User: A tryptophan on a helix is the standout feature of this site: much of the binder's middle and last helices rests on it, with arginines and aspartates close by. The target is a TPM domain-containing protein from unclassified Rhodoferax, and the binder is a three-helix miniprotein.
Target: MEIRLLRWIRHRWFDDAALRLPHGIVERLAEGIRHCEQGHSAQVSLHIESSLPTSYMWRKQEMSALVEMRAKDLFAAKGIWDTEENNGLLIYLCLAERSVEFVFDRAVQRVIAAAEWESMLSRMAQHVQSSEIEVGMLKLLDEMSTLLAEHFPVTQGRTLTNEISDTPTLQ
Starting binder: MDPGELSDLSKEELIELLHEIRDELEKLIKETVELFGDEEAKERAYERYDEIMSILQELLERYRNQ

This is the structural model for those sequences.
């Protein structure tokens, strides 16, 4: 009960955090995603959320599990699973918890080792903990671009449509 | 929030809970300044602190007057 009350306070405290990120951050991150996707066919989506919905605050699970559940719920709701090559991925950031999660579809999961994702996640988490969100996200996108280009190169002569919006969601 | 759970606490337990909430809010103020880094962020953090503490104090008074 006490821990859940403190969770509630923290998440309500940060409810407007995404609105307070630096001016122009959405445009700069969207450009980063577009550049990342020029070198590969995988579909990258970015969702930055101020805090978890109140419905999560009274649950029994550890906070890390709740953030993961939220990321998976968003992956499904945003339709990221619905790409022709099963190559969608979501980067989820919860500002109230300073937590970052990746959720990725089968084609991405099949070809890229879990240890590489864990390494990128750890480096991004360090940037978030140091309040370097934009810098850290741009570095993450650059690292992903290199890795994804090795496994999902752009095929010459075939037109690839952008199936997932490159514009980050800030909530 | 379950206001009924607050009414089940002894006076000593309520005081301890308020101290823990105050400590958490002080931590949140520090985190807010770290994350956003300007005087507007600091001022808004103190305003939010005052709002939360006022709500908690009002709830405490309602249940103690039952």
């Amino acid at each position: 009960m006490e821990i859940r009350l403190l969770r509630w306070i923290r998440h309500r405290w940060f409810d407007d955090a995404a609105l307070r990120l630096p001016h122009g951050i959405v445009e700069r991150l969207a450009e980063g995603i577009r550049h990342c996707e020029q070198g590969h066919s995988a579909q990258v989506s970015l969702h930055i959320e101020s805090s978890l919905p109140t419905s999560y605050m009274w649950r029994k699970q550890e906070m890390s599990a709740l953030v993961e559940m939220r990321a998976k719920d968003l992956f499904a709701a945003k339709g990221i699973w619905d790409t022709e090559e099963n190559n969608g991925l979501l980067i989820y950031l919860c500002l109230a918890e300073r937590s970052v999660e990746f959720v990725f579809d089968r084609a991405v999961q099949r070809v890229i080792a879990a240890a590489e994702w864990e390494s990128m996640l750890s480096r991004m988490a360090q940037h978030v903990q140091s309040s370097e969100i934009e810098v850290g996200m741009l570095k993450l996108l650059d690292e992903m671009s290199t890795l994804l280009a090795e496994h999902f190169p752009v095929t010459q002569g075939r037109t690839l449509t952008n199936e997932i919006s490159d514009t980050p969601t800030l909530q | 929030m379950d206001p009924g759970e607050l009414s089940d606490l002894s006076k000593e337990e309520l005081i301890e809970l308020l101290h823990e909430i105050r400590d958490e809010l002080e931590k949140l103020i520090k985190e807010t300044v770290e994350l956003f880094g300007d005087e507007e962020a600091k001022e808004r953090a103190y305003e939010r602190y005052d709002e939360i503490m006022s709500i908690l104090q009002e709830l405490l008074e309602r249940y103690r007057n039952q």
What holds the two together at the outset?

Reply: The tryptophan is the target's Trp13. In the starting model the binder's Leu25, Leu28, Ile29, Ala45, Arg48, Tyr49 and Ile52 all pack against it. Leu17 and Ile21 cover Leu5 at one end, while Phe36 sits on Ala17 and Arg20 at the other. Glu24 and Glu31 pair with Arg10, and Glu34 with Arg98. Structures and binding effects alike are computed estimates, still awaiting experimental confirmation.

User: The first trial changes leucine 35 to glycine, near the end of helix 2. How would you rate it for affinity?

Reply: Negative, most likely, and by a large margin, so the parent stays. Leu35 makes only light contact with the target's Phe14, Arg98, Ser131 and Ile133. With glycine, the model no longer places the binder confidently, leaving no new contacts to read. Glycine removes the side chain and loosens helices, which may cost more than those light contacts suggest.

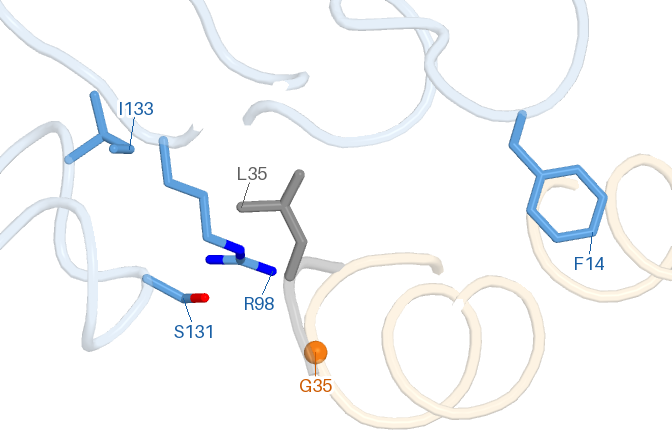
Close-up of leucine 35 to glycine with target residues Phe14, Arg98, Ser131 and Ile133; the old side chain is gray, the new one orange and the target blue. These views use one predicted model apiece and draw its polar contacts as dashes; the description keeps to bonds found in a majority of the models.

User: Next is leucine 17 to glutamate, at the start of helix 2. Does binding get better or worse?

Reply: Much worse, most likely, and the parent is unchanged. Leu17 packs on the target's Leu5, one nonpolar side chain against another. The glutamate version has no reliably predicted pose. A negative charge is probably a poor partner for that greasy contact.

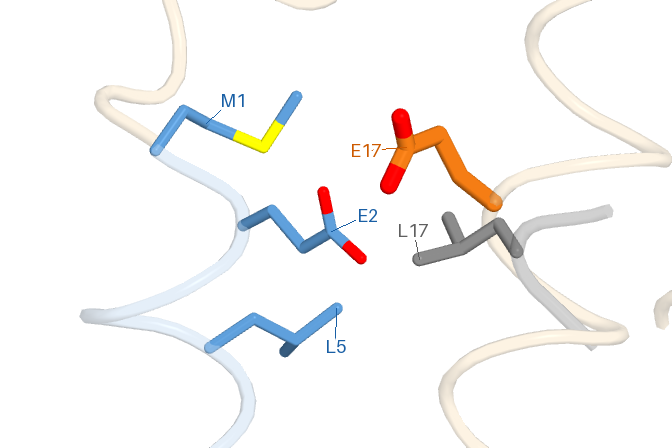
Close-up of leucine 17 to glutamate, laid onto the earlier design's pose, with target residues Met1, Glu2 and Leu5.

User: Then comes leucine 28 to phenylalanine, in the middle of helix 2. Does it affect binding?

Reply: It seems to: binding is predicted to weaken sharply, and the parent stays. Leu28 touches Arg10, Trp13 and Phe14 of the target. Once phenylalanine replaces it, the predicted placement is too uncertain to interpret. The larger ring may simply not fit where leucine does.

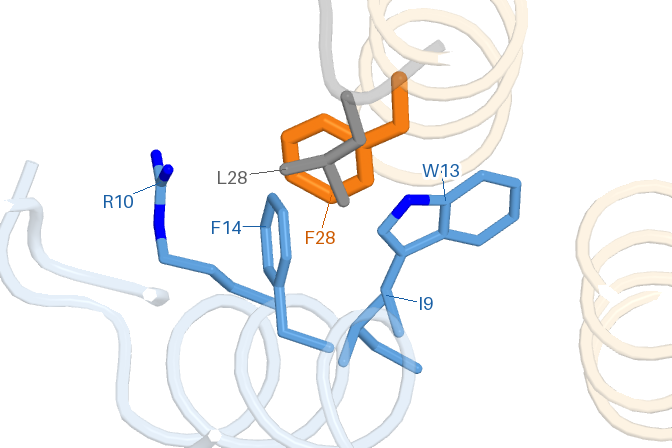
Close-up of leucine 28 to phenylalanine with target residues Ile9, Arg10, Trp13 and Phe14.

User: The fourth trial pairs leucine 25 to methionine with phenylalanine 36 to leucine, both in helix 2. How does the pair rate?

Reply: Negative, most likely, so the parent stays. Met25 keeps Trp13 and adds the target's Ile9. Leu36 leaves Ala17 and Arg20 for Leu19, Leu21 and Pro22, and Glu31 and Glu34 change or lose their arginine pairings. Losing the aromatic ring at 36 may hurt, but the trial can't separate the two substitutions.

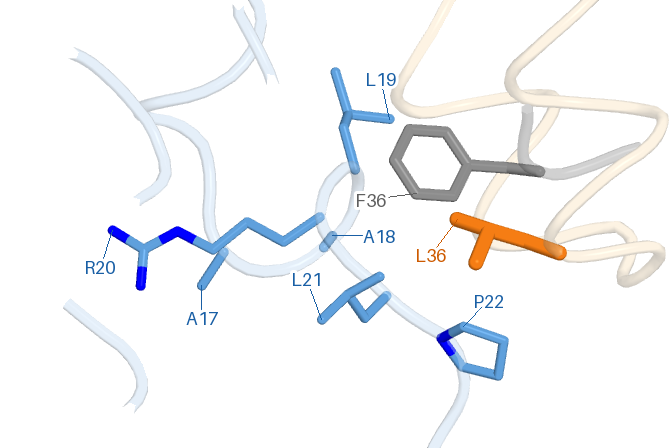
Close-up of phenylalanine 36 to leucine with target residues Ala17, Ala18, Leu19, Arg20, Leu21 and Pro22.

User: Now phenylalanine 36 to leucine appears with isoleucine 52 to leucine, in helix 3. Better or worse?

Reply: Worse, most likely, and the parent holds. Leu36 touches Arg20 but not Ala17, while Leu52 still packs on Trp13, as isoleucine did. Nearby, Met1 of the binder loses Leu5 and Ala45 loses Trp13. The smaller side chain at 36 probably covers less of the target, though the pair shares the result.

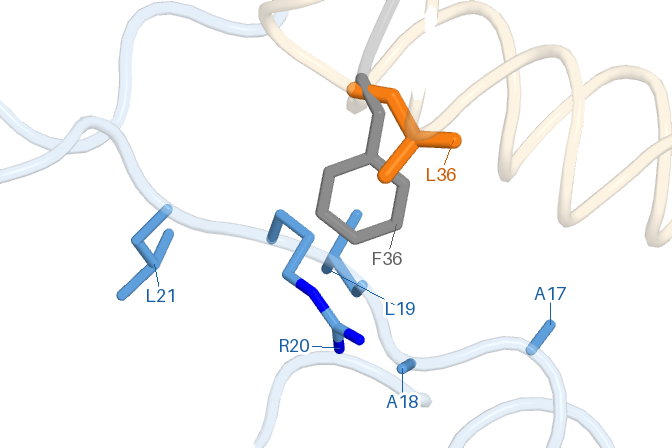
Close-up of phenylalanine 36 to leucine, from the pair with isoleucine 52 to leucine, with target residues Ala17, Ala18, Leu19, Arg20 and Leu21.

User: The sixth trial makes two phenylalanines: aspartate 2 to phenylalanine at the start of helix 1, and leucine 25 to phenylalanine. Does this affect binding?

Reply: It seems to: binding is predicted to improve, and this design becomes the parent. Asp2 had no steady contact, whereas Phe2 packs on the target's Leu5, Trp8 and Trp58. Phe25 keeps Trp13 and gains Ile9. Added aromatic surface against nonpolar neighbors is a likely reason, but the gain belongs to the pair.

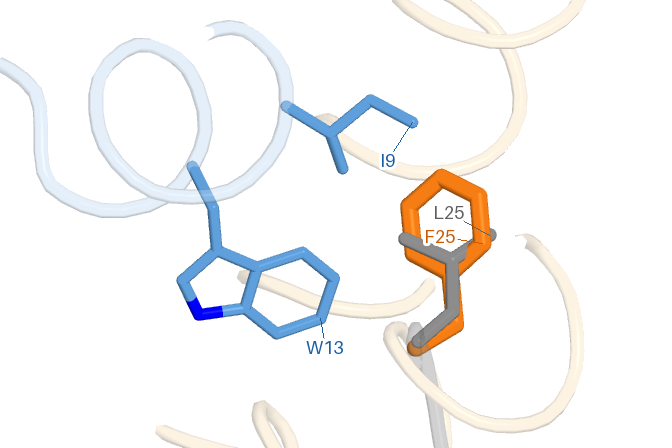
Close-up of leucine 25 to phenylalanine with target residues Ile9 and Trp13.

User: From that parent, phenylalanine 2 to methionine is tried alone. What is its rating?

Reply: Null, most likely, so the parent stays. Met2 still packs on Leu5 and Trp58, though it gives up Trp8. Methionine is nonpolar and flexible, so it can probably cover much of the same surface without a ring.

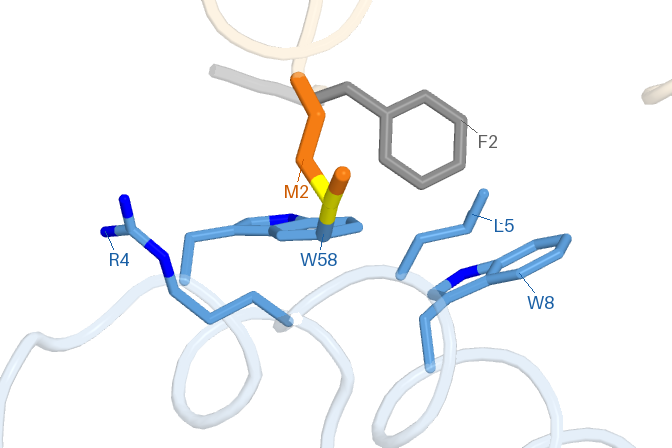
Close-up of phenylalanine 2 to methionine with target residues Arg4, Leu5, Trp8 and Trp58.

User: Trial eight combines glutamate 5 to leucine, in helix 1, with leucine 56 to methionine, in helix 3. Better or worse?

Reply: Worse, most likely, and the parent is kept. Glu5 formed a salt bridge with the target's Arg4; Leu5 of the binder instead packs on Glu2 and Trp58. Met56 loses the contacts Leu56 had with Leu5 and Trp8 of the target. Those lost nonpolar contacts may matter, but neither substitution is isolated.

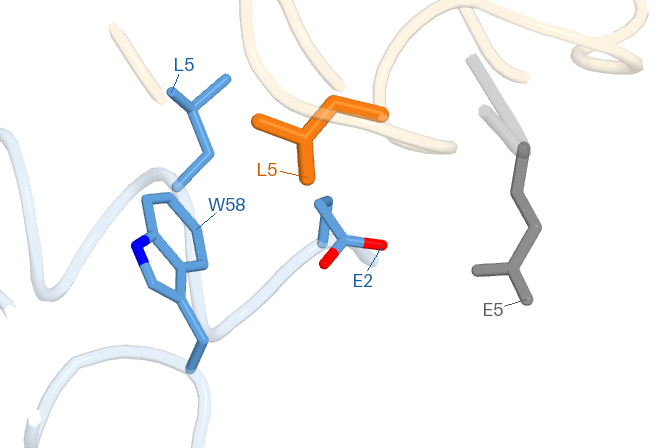
Close-up of glutamate 5 to leucine, with the old binder laid onto the new pose, and target residues Glu2, Leu5 and Trp58.

User: Next, arginine 44 to isoleucine, near the start of helix 3. Does it affect binding?

Reply: It seems to: binding is predicted to improve, and this becomes the parent. Arg44 packed on Trp13 and hydrogen-bonded to the backbone of Trp13 and Asp15, but sat near Arg20, another positive charge. Ile44 gives up those bonds and packs on Arg20. Relief from the repulsion probably outweighs what is lost, and as a single substitution it earns the credit itself.

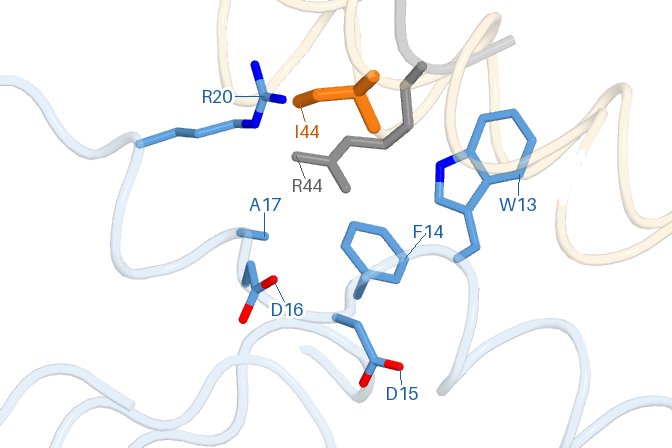
Close-up of arginine 44 to isoleucine with target residues Trp13, Phe14, Asp15, Asp16, Ala17 and Arg20.

User: Trial ten joins glutamate 5 to lysine with phenylalanine 36 to tryptophan. How does it rate?

Reply: Negative, most likely, leaving the parent in place. Lys5 trades a salt bridge with Arg4 for a like charge beside it. Trp36 keeps Ala17 and Arg20, adds Phe14 and a hydrogen bond to Arg20's backbone, but loses Leu21. The charge reversal is a plausible cause, though the tryptophan may contribute.

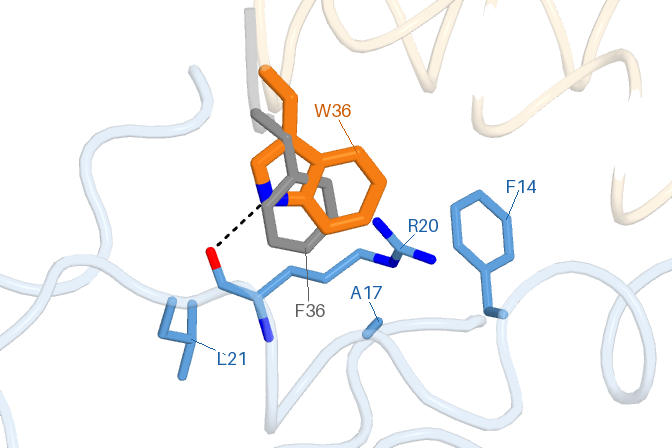
Close-up of phenylalanine 36 to tryptophan with target residues Phe14, Ala17, Arg20 and Leu21.

User: Now two acids are shortened: glutamate 34 to aspartate, late in helix 2, and glutamate 40 to aspartate, at the start of helix 3. Better or worse?

Reply: Most likely neither, so the parent stays. Asp34 loses the salt bridge with Arg98 and only grazes it and Ser131; Asp40 loses its contacts with Arg20. Salt bridges at an exposed edge often repay little more than the cost of stripping water from the charges, which may be why so little changes.

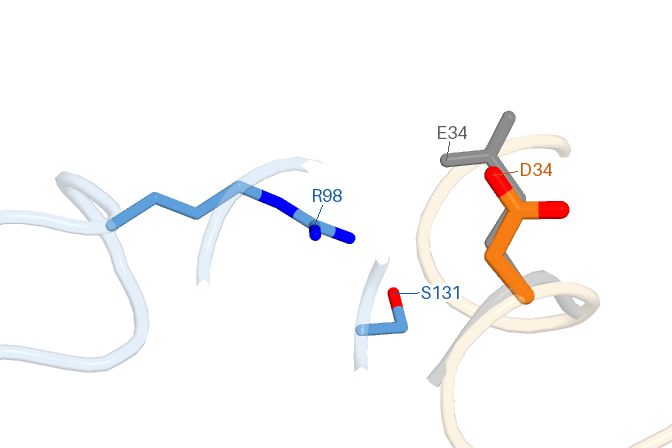
Close-up of glutamate 34 to aspartate with target residues Arg98 and Ser131.

User: Glutamate 5 to lysine returns, this time with tyrosine 49 to tryptophan in helix 3. Does the pair affect binding?

Reply: It seems to: binding is predicted to weaken, and the parent holds. Lys5 loses the salt bridge with Arg4 and keeps only a faint contact with Met1 of the target. Trp49 touches Trp13 as lightly as Tyr49 did. A positive charge near Arg4 is again a plausible problem, but the pairing leaves it unproven.

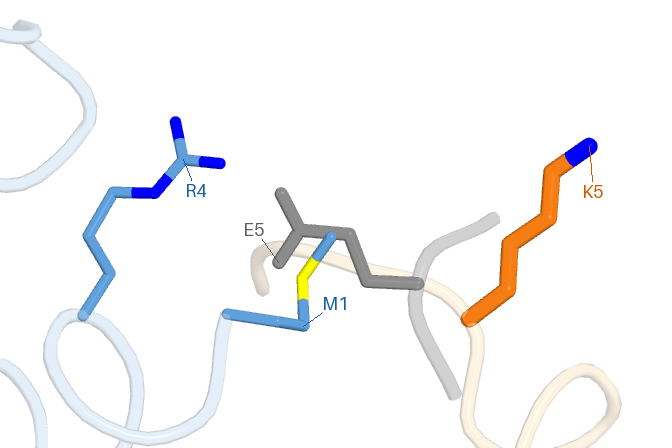
Close-up of glutamate 5 to lysine with target residues Met1 and Arg4.

User: Trial thirteen has glutamate 34 to histidine and phenylalanine 36 to tryptophan. What rating does it get?

Reply: Negative, most likely, and strongly so; the parent stays. His34 loses Arg98 and only brushes Ser131. Trp36 packs on Trp13 and Arg20 but drops Ala17 and Leu21. Farther along, Leu17 loses Leu5 and Glu24 loses its salt bridge with Arg10. This broad loss fits the poor result, but the contacts don't show which substitution drives it.

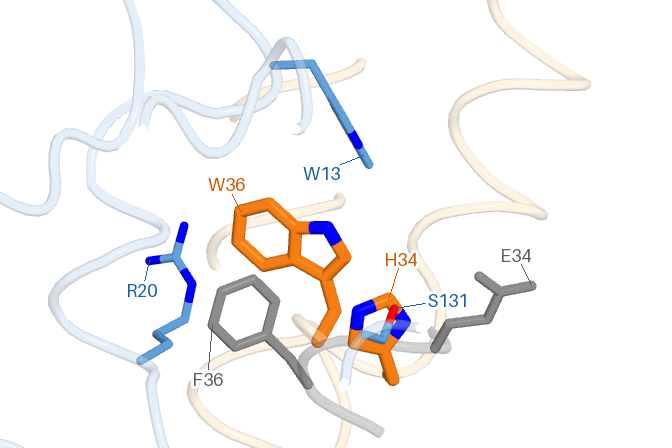
Close-up of glutamate 34 to histidine and phenylalanine 36 to tryptophan, with the old binder laid onto the new pose, and target residues Trp13, Arg20 and Ser131.

User: Next come glutamate 5 to valine and glutamate 34 to tyrosine. Better or worse?

Reply: Most likely neither, and the parent is unchanged. Val5 loses the salt bridge with Arg4 and makes only a faint contact with Glu2. Tyr34 loses Arg98 but packs on the target's Glu132 and hydrogen-bonds to its backbone. The new tyrosine contacts may offset the lost charge pairs.

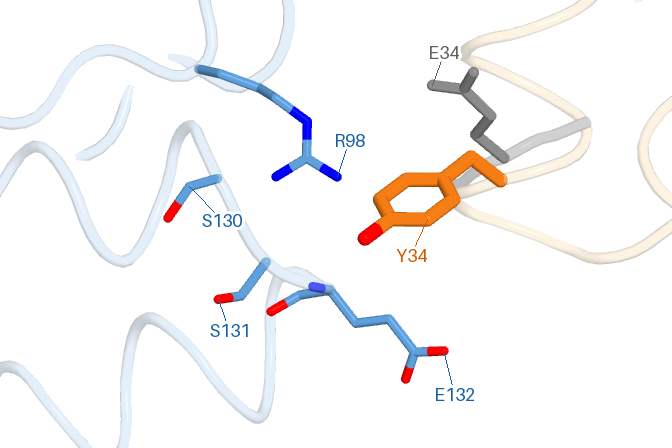
Close-up of glutamate 34 to tyrosine with target residues Arg98, Ser130, Ser131 and Glu132.

User: Trial fifteen pairs glutamate 24 to aspartate, in helix 2, with isoleucine 52 to phenylalanine. Does it affect binding?

Reply: It seems to: binding is predicted to weaken sharply, so the parent stays. Asp24 loses both Leu6 and the salt bridge with Arg10. Phe52 keeps Ile9, Arg12 and Trp13 but not Trp8. The whole pose shifts, and Phe2 comes away from Leu5 and Trp58. The bulkier ring at 52 may force that shift, though the shorter acid could share the blame.

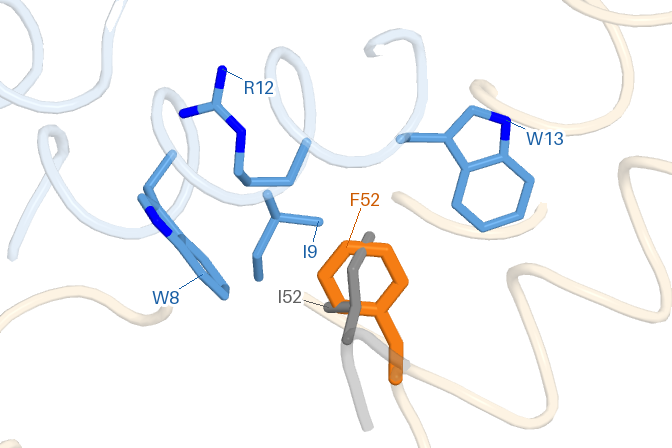
Close-up of isoleucine 52 to phenylalanine with target residues Trp8, Ile9, Arg12 and Trp13.

User: Now phenylalanine 25 to leucine is combined with glutamate 47 to arginine, in helix 3. How does it rate?

Reply: Negative, most likely, and the parent remains. Leu25 keeps Trp13 but loses Ile9. Arg47 gains a salt bridge with Asp16, yet puts a positive charge near Arg20, where Glu47 had formed a salt bridge. Less nonpolar cover and new repulsion could both contribute.

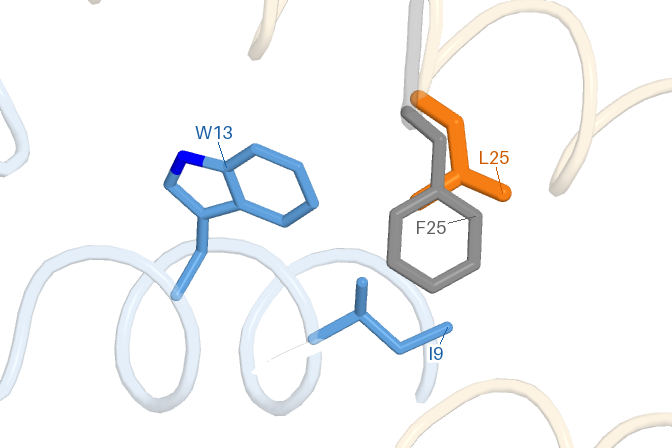
Close-up of phenylalanine 25 to leucine with target residues Ile9 and Trp13.

User: Trial seventeen makes glutamate 24 to leucine and arginine 48 to lysine. Better or worse?

Reply: Better, most likely, and this design becomes the parent. Leu24 gives up the salt bridge with Arg10 but packs on Leu6 and Ile9. Lys48 still packs on Trp13 and now forms salt bridges with Asp15 and Asp16, despite lying near Arg12 and Arg20. Both changes look favorable in the contacts; the trial can't divide the credit.

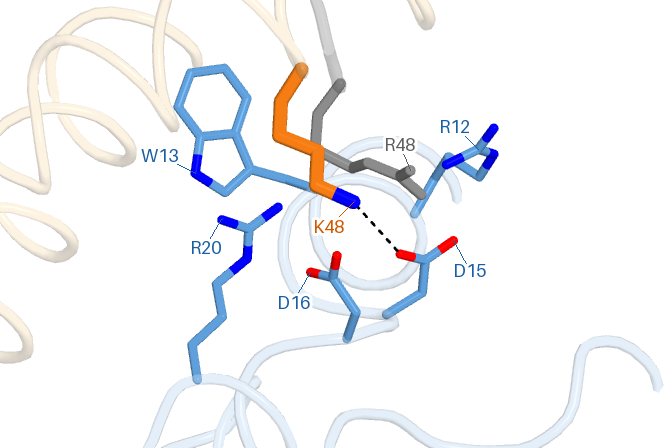
Close-up of arginine 48 to lysine with target residues Arg12, Trp13, Asp15, Asp16 and Arg20.

User: From there, phenylalanine 2 to leucine and lysine 48 to isoleucine are tried. Do they affect binding?

Reply: They seem to: binding is predicted to weaken sharply, and the parent stays. Leu2 keeps Trp58 but loses Leu5. Ile48 has no steady contact, so Trp13 and both aspartates lose a partner, and Ile52 also comes away from Arg12 and Trp13. Losing the positive charge beside two aspartates is a likely factor, though not an isolated one.

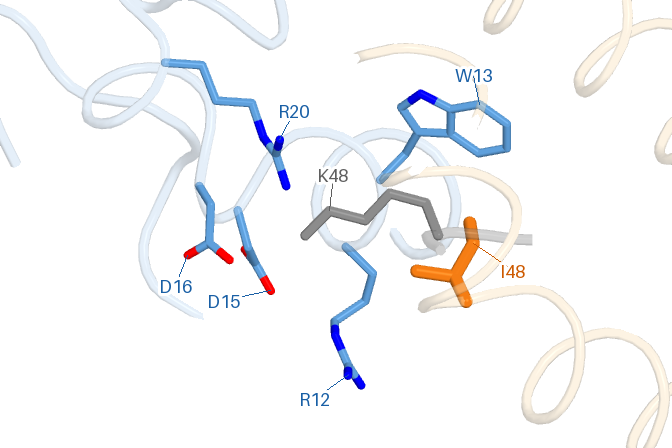
Close-up of lysine 48 to isoleucine with target residues Arg12, Trp13, Asp15, Asp16 and Arg20.

User: Trial nineteen is lysine 27 to arginine, in helix 2. What is its rating?

Reply: Null, most likely, so the parent stays. Both side chains are positive and both sit near the target's Arg10, so the substitution probably leaves the local chemistry much as it was.

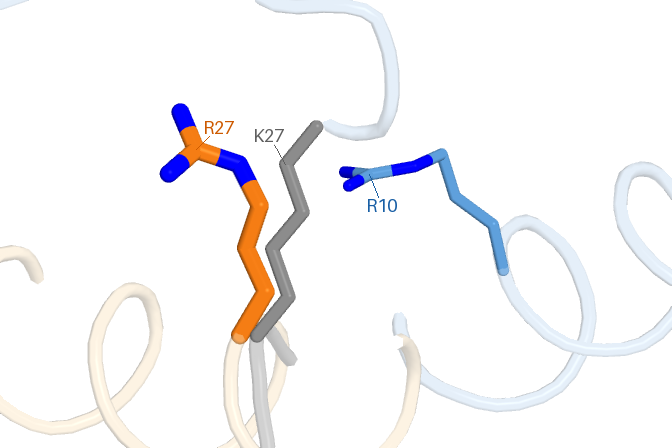
Close-up of lysine 27 to arginine with target residue Arg10.

User: Which design is best overall?

Reply: It is the parent from trial seventeen, carrying Phe2, Leu24, Phe25, Ile44 and Lys48. It is predicted to bind far better than the starting design.
Best design: MFPGELSDLSKEELIELLHEIRDLFEKLIKETVELFGDEEAKEIAYEKYDEIMSILQELLERYRNQ

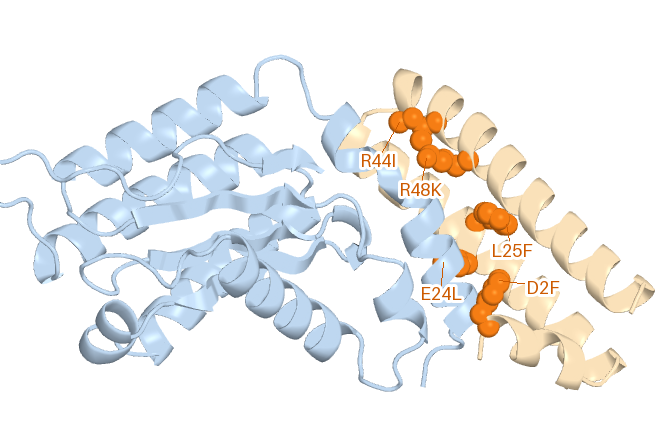
The whole final complex, with the target pale blue, the binder pale orange, and the side chains that differ from the start shown as orange spheres.

User: So what does this target want from a binder?

Reply: The predictions favor a nonpolar face on helix 2, centered on Trp13. Leucine suits positions 17 and 28, where glutamate and phenylalanine respectively fare far worse, and leucine 35 should not become glycine. Phenylalanine looks best at 25, and leucine at 24 appears helpful, though both were tested only in pairs. At 36, phenylalanine is the safer choice: every pair bringing leucine or tryptophan there does worse.

Helix 1 benefits from a nonpolar residue at 2, where phenylalanine and methionine come out about equal. At 5, avoid lysine near Arg4; valine seems tolerable. In helix 3, isoleucine is favored at 44, away from a clash with Arg20. Lysine at 48 suits Asp15 and Asp16, and isoleucine at 52 is worth keeping, though the evidence for both comes from pairs.

Charge pairs at the edge matter less consistently. Glutamate 34 can become aspartate or tyrosine, in pairs, with little predicted change. The firmer guide is to cover the nonpolar patch with side chains that fit, and to keep positive charges near the aspartates rather than crowding the arginines.